# Side-chain choices in a minibinder against acylphosphatase

An arginine just past a glycine-rich loop is the most distinctive residue of this site on acylphosphatase from Gammaproteobacteria. The helix that carries it also presents tyrosine, histidine and leucine side chains, with a strand lying alongside. Every structure and binding outcome described here is computed, not measured.

Target sequence: MTQICQKVIVKGMVQGVGFRYHTCHEGLKLGLTGYAKNLYDGSVEVVACGDKGRVEALCEWLTQGPRTATVDSVTEEPCEQNTMYSGFEIR

Starting binder: MSKKERKKFIKKFTEMIKELFELFAENQFGMTLSKKEVDDMMDELLKVLSTPKYKKDVENMGDDDEANVRIRFAGQKVAEKAGKKIYEKRKAAR

The predicted pose of the binder on its target:
Amino acid sequence: MTQICQKVIVKGMVQGVGFRYHTCHEGLKLGLTGYAKNLYDGSVEVVACGDKGRVEALCEWLTQGPRTATVDSVTEEPCEQNTMYSGFEIR
Amino acid sequence: MSKKERKKFIKKFTEMIKELFELFAENQFGMTLSKKEVDDMMDELLKVLSTPKYKKDVENMGDDDEANVRIRFAGQKVAEKAGKKIYEKRKAAR
């Protein structure tokens, strides 16, 4: 299967509302590795690595997020090559 | 949050942690954990959370996102360590 890494920036009311750990949980359910990290500007950076179809499923889920968050946008960004994540990390 | 809301949050968060144990074991070691193994891992996490390092985080669960994050990280560390021990034990028993 095709293995990819995708970085996305999630904007909205997404910090302080459980977004990171729900995202990481969804990533684990999909068998993905990566991380979810709070950025200084209030957005969340998500890197997801694994099967292309499963990465795409996570990105679709991110457009809604958990009930506690309000997602305004999910924007793809260039992803630097990094293949050594332990599970789906919270940063 | 109210005492009722906090109890509901802790219950849901605990179930998420148990699922983390199962998913981590499946993803990293190809293992399906028994119910007892999941319960043992939860007991290990509770021991870690009983230390002074986590006192504030436990008190602030639900109200402080960073506390929730640190507790989940502790759970992942338990999953890594305990999962490796189970994996090595199963491998040695072959």
């Amino acid at each position: 299967m095709t293995q990819i890494c995708q970085k996305v920036i999630v904007k909205g009311m997404v910090q302080g509302v459980g977004f990171r750990y729900h995202t990481c949980h969804e990533g684990l359910k999909l068998g993905l590795t990566g991380y979810a990290k709070n950025l200084y500007d209030g957005s969340v950076e998500v890197v997801a690595c694994g099967d292309k179809g499963r990465v795409e499923a996570l990105c679709e889920w991110l457009t809604q997020g958990p009930r506690t968050a309000t997602v305004d946008s999910v924007t793809e960004e260039p992803c630097e090559q990094n293949t050594m994540y332990s599970g789906f990390e919270i940063r | 949050m109210s005492k009722k809301e906090r109890k509901k949050f802790i219950k849901k968060f605990t179930e998420m942690i148990k699922e983390l144990f199962e998913l981590f074991a499946e993803n990293q070691f190809g293992m399906t954990l028994s119910k007892k193994e999941v319960d043992d891992m939860m007991d290990e996490l509770l021991k870690v959370l009983s230390t002074p390092k986590y006192k504030k985080d436990v008190e602030n669960m639900g109200d402080d996102d960073e506390a929730n994050v640190r507790i989940r990280f502790a759970g992942q560390k338990v999953a890594e360590k305990a999962g490796k021990k189970i994996y090595e034990k199963r491998k040695a028993a072959r």

The binder meets the target through its helices 1 and 4. Each candidate is made from, and compared with, the incumbent, meaning the best design so far.

## Around the target's Arg20 and Tyr21

The first candidate carries D65P in helix 4. The binder's Asp65 rests against the target's Gly16, hydrogen-bonds to the Gly18 backbone and forms a salt bridge with Arg20. The predicted effect is strongly negative, and no reliable pose emerges. Proline cannot replace the carboxylate's polar interactions, which probably anchor this end of the helix.

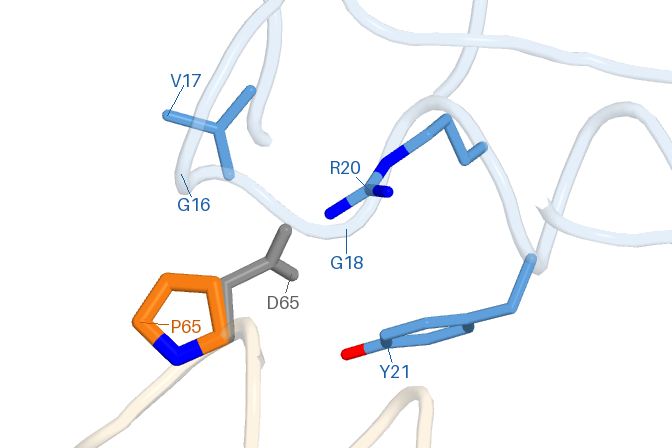
D65P overlaid on the earlier pose near target Gly16, Gly18 and Arg20, with the old side chain gray, the new one orange and target residues blue. In every panel, a dashed line is a polar contact in that particular model; only those that persist from model to model count as bonds in the text.

In helix 1, F13T replaces a phenylalanine that lies against the target's Tyr21. This candidate is expected to be a weaker binder. Its placement is uncertain, but threonine is plausibly too short to reach the tyrosine.

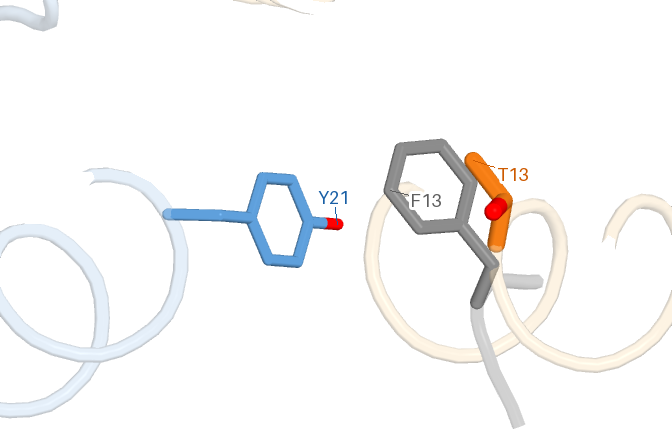
F13T beside target Tyr21.

F13W offers the target's Tyr21 a larger ring in place of that same phenylalanine. The predicted effect is negative, again without a dependable pose. Aromatic character alone seems insufficient, so the size and shape of phenylalanine may matter.

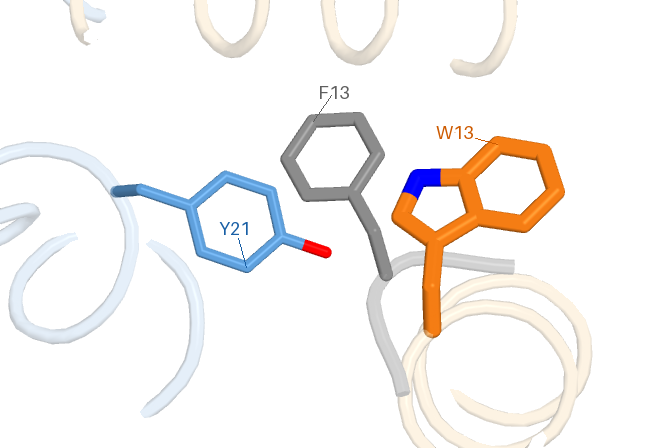
F13W beside target Tyr21.

E66L removes the helix 4 glutamate that also pairs with the target's Arg20. A much weaker binder is expected. The complex cannot be modelled confidently, though the loss of a complementary charge is a likely cause.

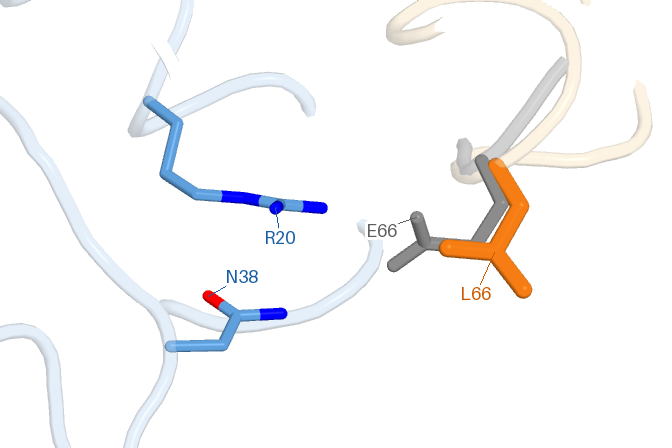
E66L overlaid on the earlier pose near target Arg20 and Asn38.

A turn further along, V69S swaps a valine touching the target's Ile90 for a small polar residue. The predicted effect is strongly negative, leaving no clear binding mode. In this background, the interface may depend on valine's nonpolar contact.

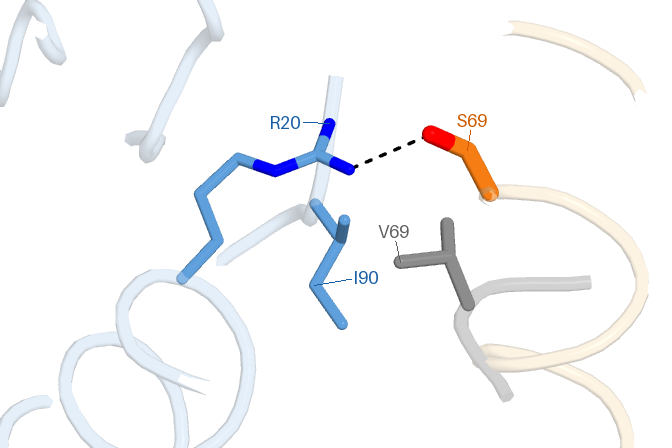
V69S with target Arg20 and Ile90.

D65R reverses the charge of the aspartate that engages the target's glycine-rich loop and Arg20. This is expected to be a far weaker binder. No trustworthy pose results, but arginine would presumably repel the target's arginine and be a poor partner for backbone NH groups.

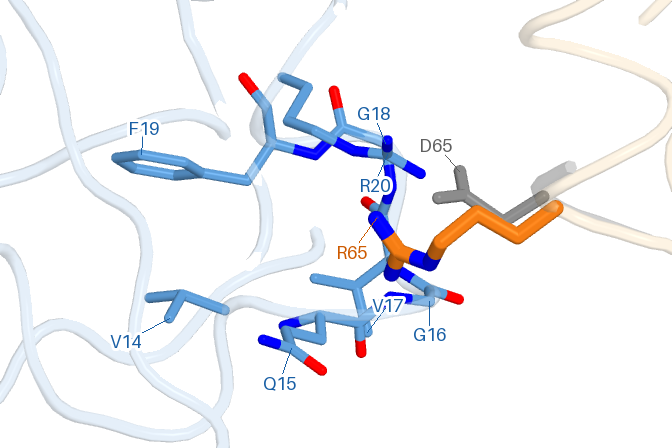
D65R overlaid on the earlier pose beside the target segment from Val14 to Arg20.

With E66M, flexible methionine replaces the glutamate salt-bridged to the target's Arg20. The predicted effect is strongly negative, and the pose is unresolved. Since leucine fares similarly, the missing charge looks more important than the replacement's shape.

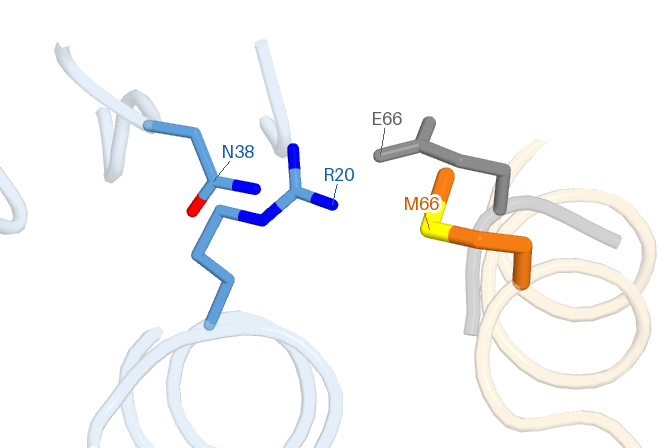
E66M with target Arg20 and Asn38.

## The face around the target's His25 and Ile90

L20M alters a helix 1 leucine that only grazes the target's His25 and Leu28. The candidate is expected to be a much weaker binder, so the starting design remains the incumbent. There is no reliable pose, and such marginal contacts do not explain the result. Leucine may instead support the binder's own fold.

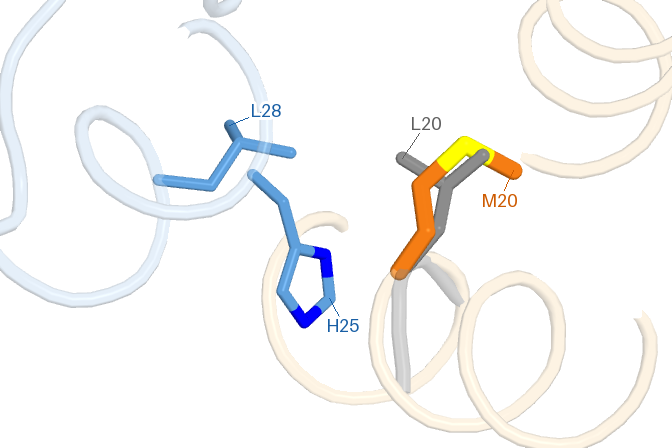
L20M overlaid on the earlier pose near target His25 and Leu28.

R72Y changes the helix 4 arginine lying against the target's Tyr21 and Ile90. The predicted effect is strongly positive, and this candidate becomes the incumbent. Tyrosine keeps those contacts, reaches the target's Cys24 and His25, and hydrogen-bonds to that histidine. Elsewhere, binder Met16 now touches target His22, and binder Gln76 hydrogen-bonds to the backbone of target Phe88. A rigid ring with a polar tip probably fills this largely nonpolar space better than a flexible, charged chain.

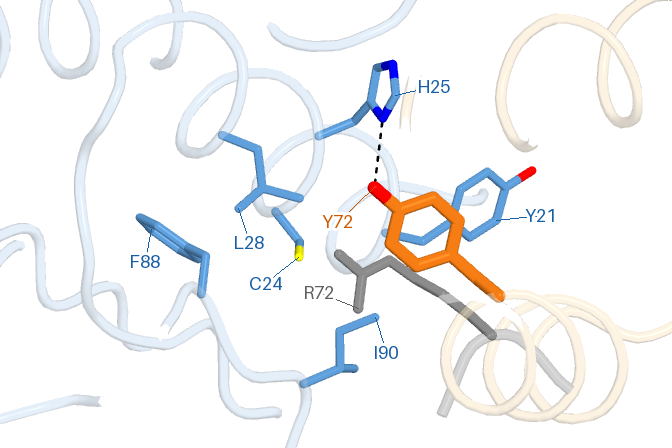
R72Y among target Tyr21, Cys24, His25 and Ile90.

The next candidate combines E22Q, at a helix 1 position with no persistent target contact, and V69S, at the valine beside the target's Ile90. The predicted effect is roughly neutral, and neither mutation is kept. Serine still touches that isoleucine, binder Phe73 gains contact with target Glu89, and binder Tyr72 loses contact with target Cys24. The tyrosine may steady the interface enough to tolerate the previously costly V69S, although a contribution from E22Q cannot be excluded.

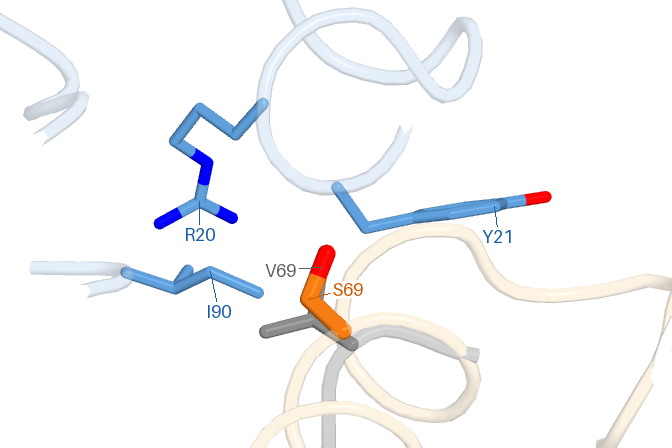
V69S with target Arg20, Tyr21 and Ile90.

## Helix 1 and the target's Leu28, Lys29 and Arg67

K12E and E26R reverse two charges on helix 1, where neither original residue holds a steady contact with the target. The result is expected to be a stronger binder, and both mutations carry forward. Binder Glu12 forms a salt bridge with target Arg67, while binder Arg26 hydrogen-bonds to the backbone of target Leu28 and Lys29. Arginine suits the exposed carbonyls at a helix end, but either mutation could account for the gain.

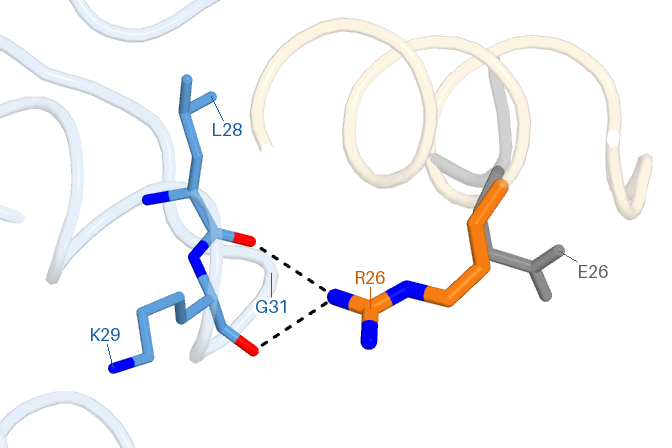
E26R near target Leu28, Lys29 and Gly31.

L20S and L23D make two leucines polar. Binder Leu20 skims the target's His25 and Leu28, while binder Leu23 sits against its Leu28 and Lys29. Together, their predicted effect is strongly negative. The serine remains marginal, and the aspartate keeps target Leu28 but loses Lys29. Binder Arg26 also loses its hydrogen bonds to the target backbone, although binder Asn27 picks up target Gly31. Reduced hydrophobic packing, at the interface or within the binder, is a reasonable explanation, but the mutations' shares cannot be separated.

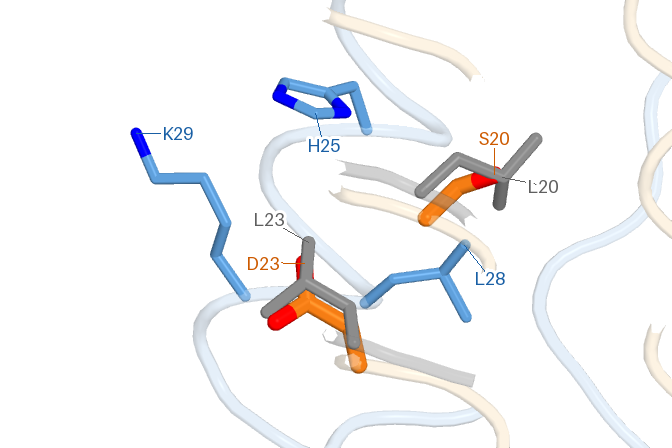
L23D and L20S with target His25, Leu28 and Lys29.

F24I replaces a helix 1 phenylalanine that has no lasting contact with the target. A stronger binder is expected, and it takes over as incumbent. Isoleucine settles against the target's Leu28, suggesting that its compact, branched shape extends the hydrophobic patch in a way the flat ring does not.

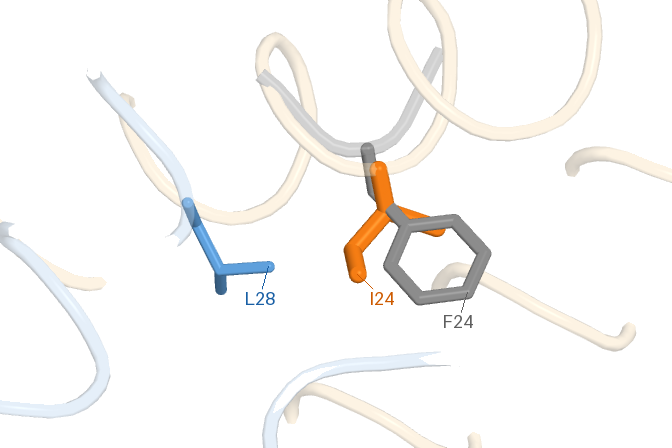
F24I beside target Leu28.

## The flanks of the site

L23R and Q76R introduce arginine on both contacting helices. The leucine touches the target's Leu28 and Lys29, and the glutamine hydrogen-bonds to its Phe88 backbone. The predicted effect is strongly negative, with no convincing pose. Bulky positive side chains could disturb either contact, and the pair does not reveal which matters more.

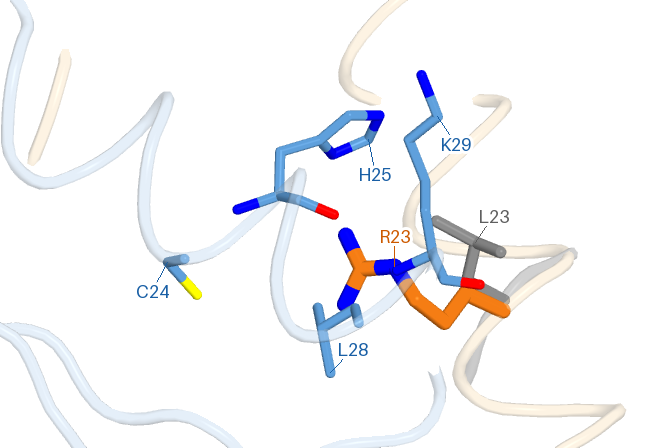
L23R overlaid on the earlier pose near target His25, Leu28 and Lys29.

F13I comes with D65L, changing both the phenylalanine against target Tyr21 and the aspartate engaging target Gly16, Gly18 and Arg20. This candidate is expected to be a far weaker binder. Isoleucine makes no consistent target contact, and leucine touches the target's Gly16 and Val17 without the aspartate's hydrogen bond or salt bridge. Binder Glu66 now meets target Gly16 and hydrogen-bonds to its backbone, apparently too little to compensate. Earlier substitutions suggest that both positions could contribute to the loss.

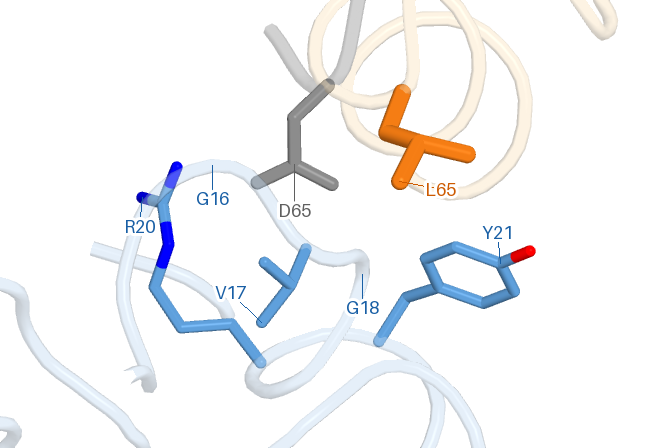
D65L with target Gly16, Val17, Gly18 and Arg20.

Q28R lengthens and charges a helix 1 side chain that just brushes the target's Ser86. Predicted binding is essentially unchanged, and the incumbent stays. Arginine makes the same glancing contact, probably too peripheral to matter.

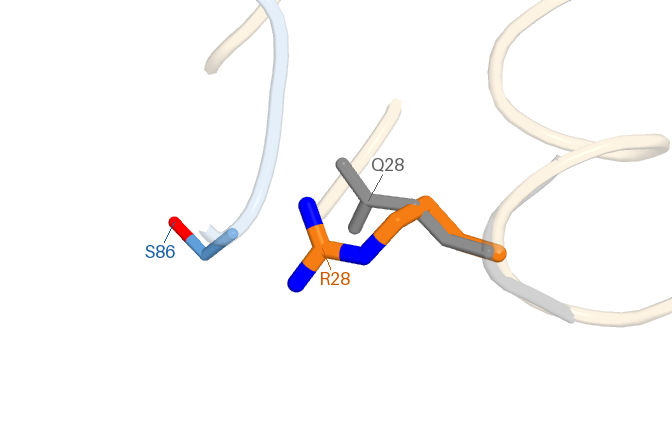
Q28R beside target Ser86.

## What this target wants from a binder

The best design overall carries K12E, F24I, E26R and R72Y. Its interface is modelled with confidence, and it is expected to be a much stronger binder than the start.

Final binder: MSKKERKKFIKEFTEMIKELFELIARNQFGMTLSKKEVDDMMDELLKVLSTPKYKKDVENMGDDDEANVRIYFAGQKVAEKAGKKIYEKRKAAR

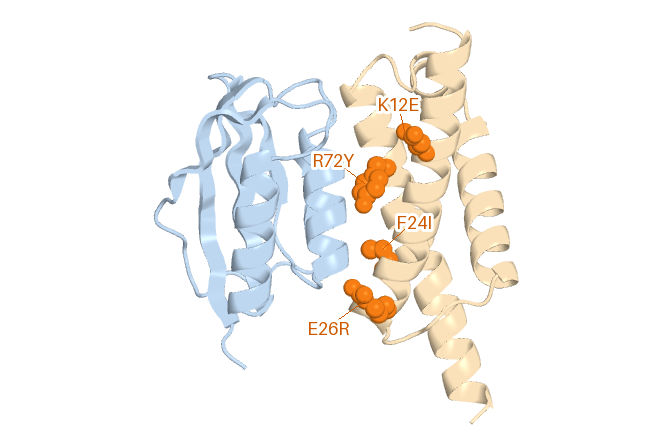
The whole final complex, with the target pale blue, the binder pale orange and side chains that differ from the start shown as orange spheres.

On helix 4, the predictions favor acidic Asp65 and Glu66 facing the target's Arg20, with the aspartate also engaging the glycine-rich loop. They strongly favor tyrosine over arginine at binder position 72, where the ring spans the target's Tyr21, Cys24, His25 and Ile90. The binder's Asn68, Val69 and Gln76 complete this face, though the need for valine appears to depend on context.

On helix 1, the favored design places Phe13 and Met16 against target Tyr21, and Glu19 in a hydrogen bond with target His25. The binder's aliphatic Leu23 and Ile24 cover target Leu28, while its Arg26 and Asn27 bond to the backbone nearby. Binder Glu12 and Arg26 are supported only as a pair. The glutamate's salt bridge is not evident in the final model, where binder Lys8 brings a like charge close to target Arg67.

The predictions argue against removing either acid facing the target's Arg20, resizing the binder's Phe13, or replacing its Leu20, however slight that leucine's contact looks. Charge at binder position 23 also seems best avoided, although that evidence comes only from paired mutations.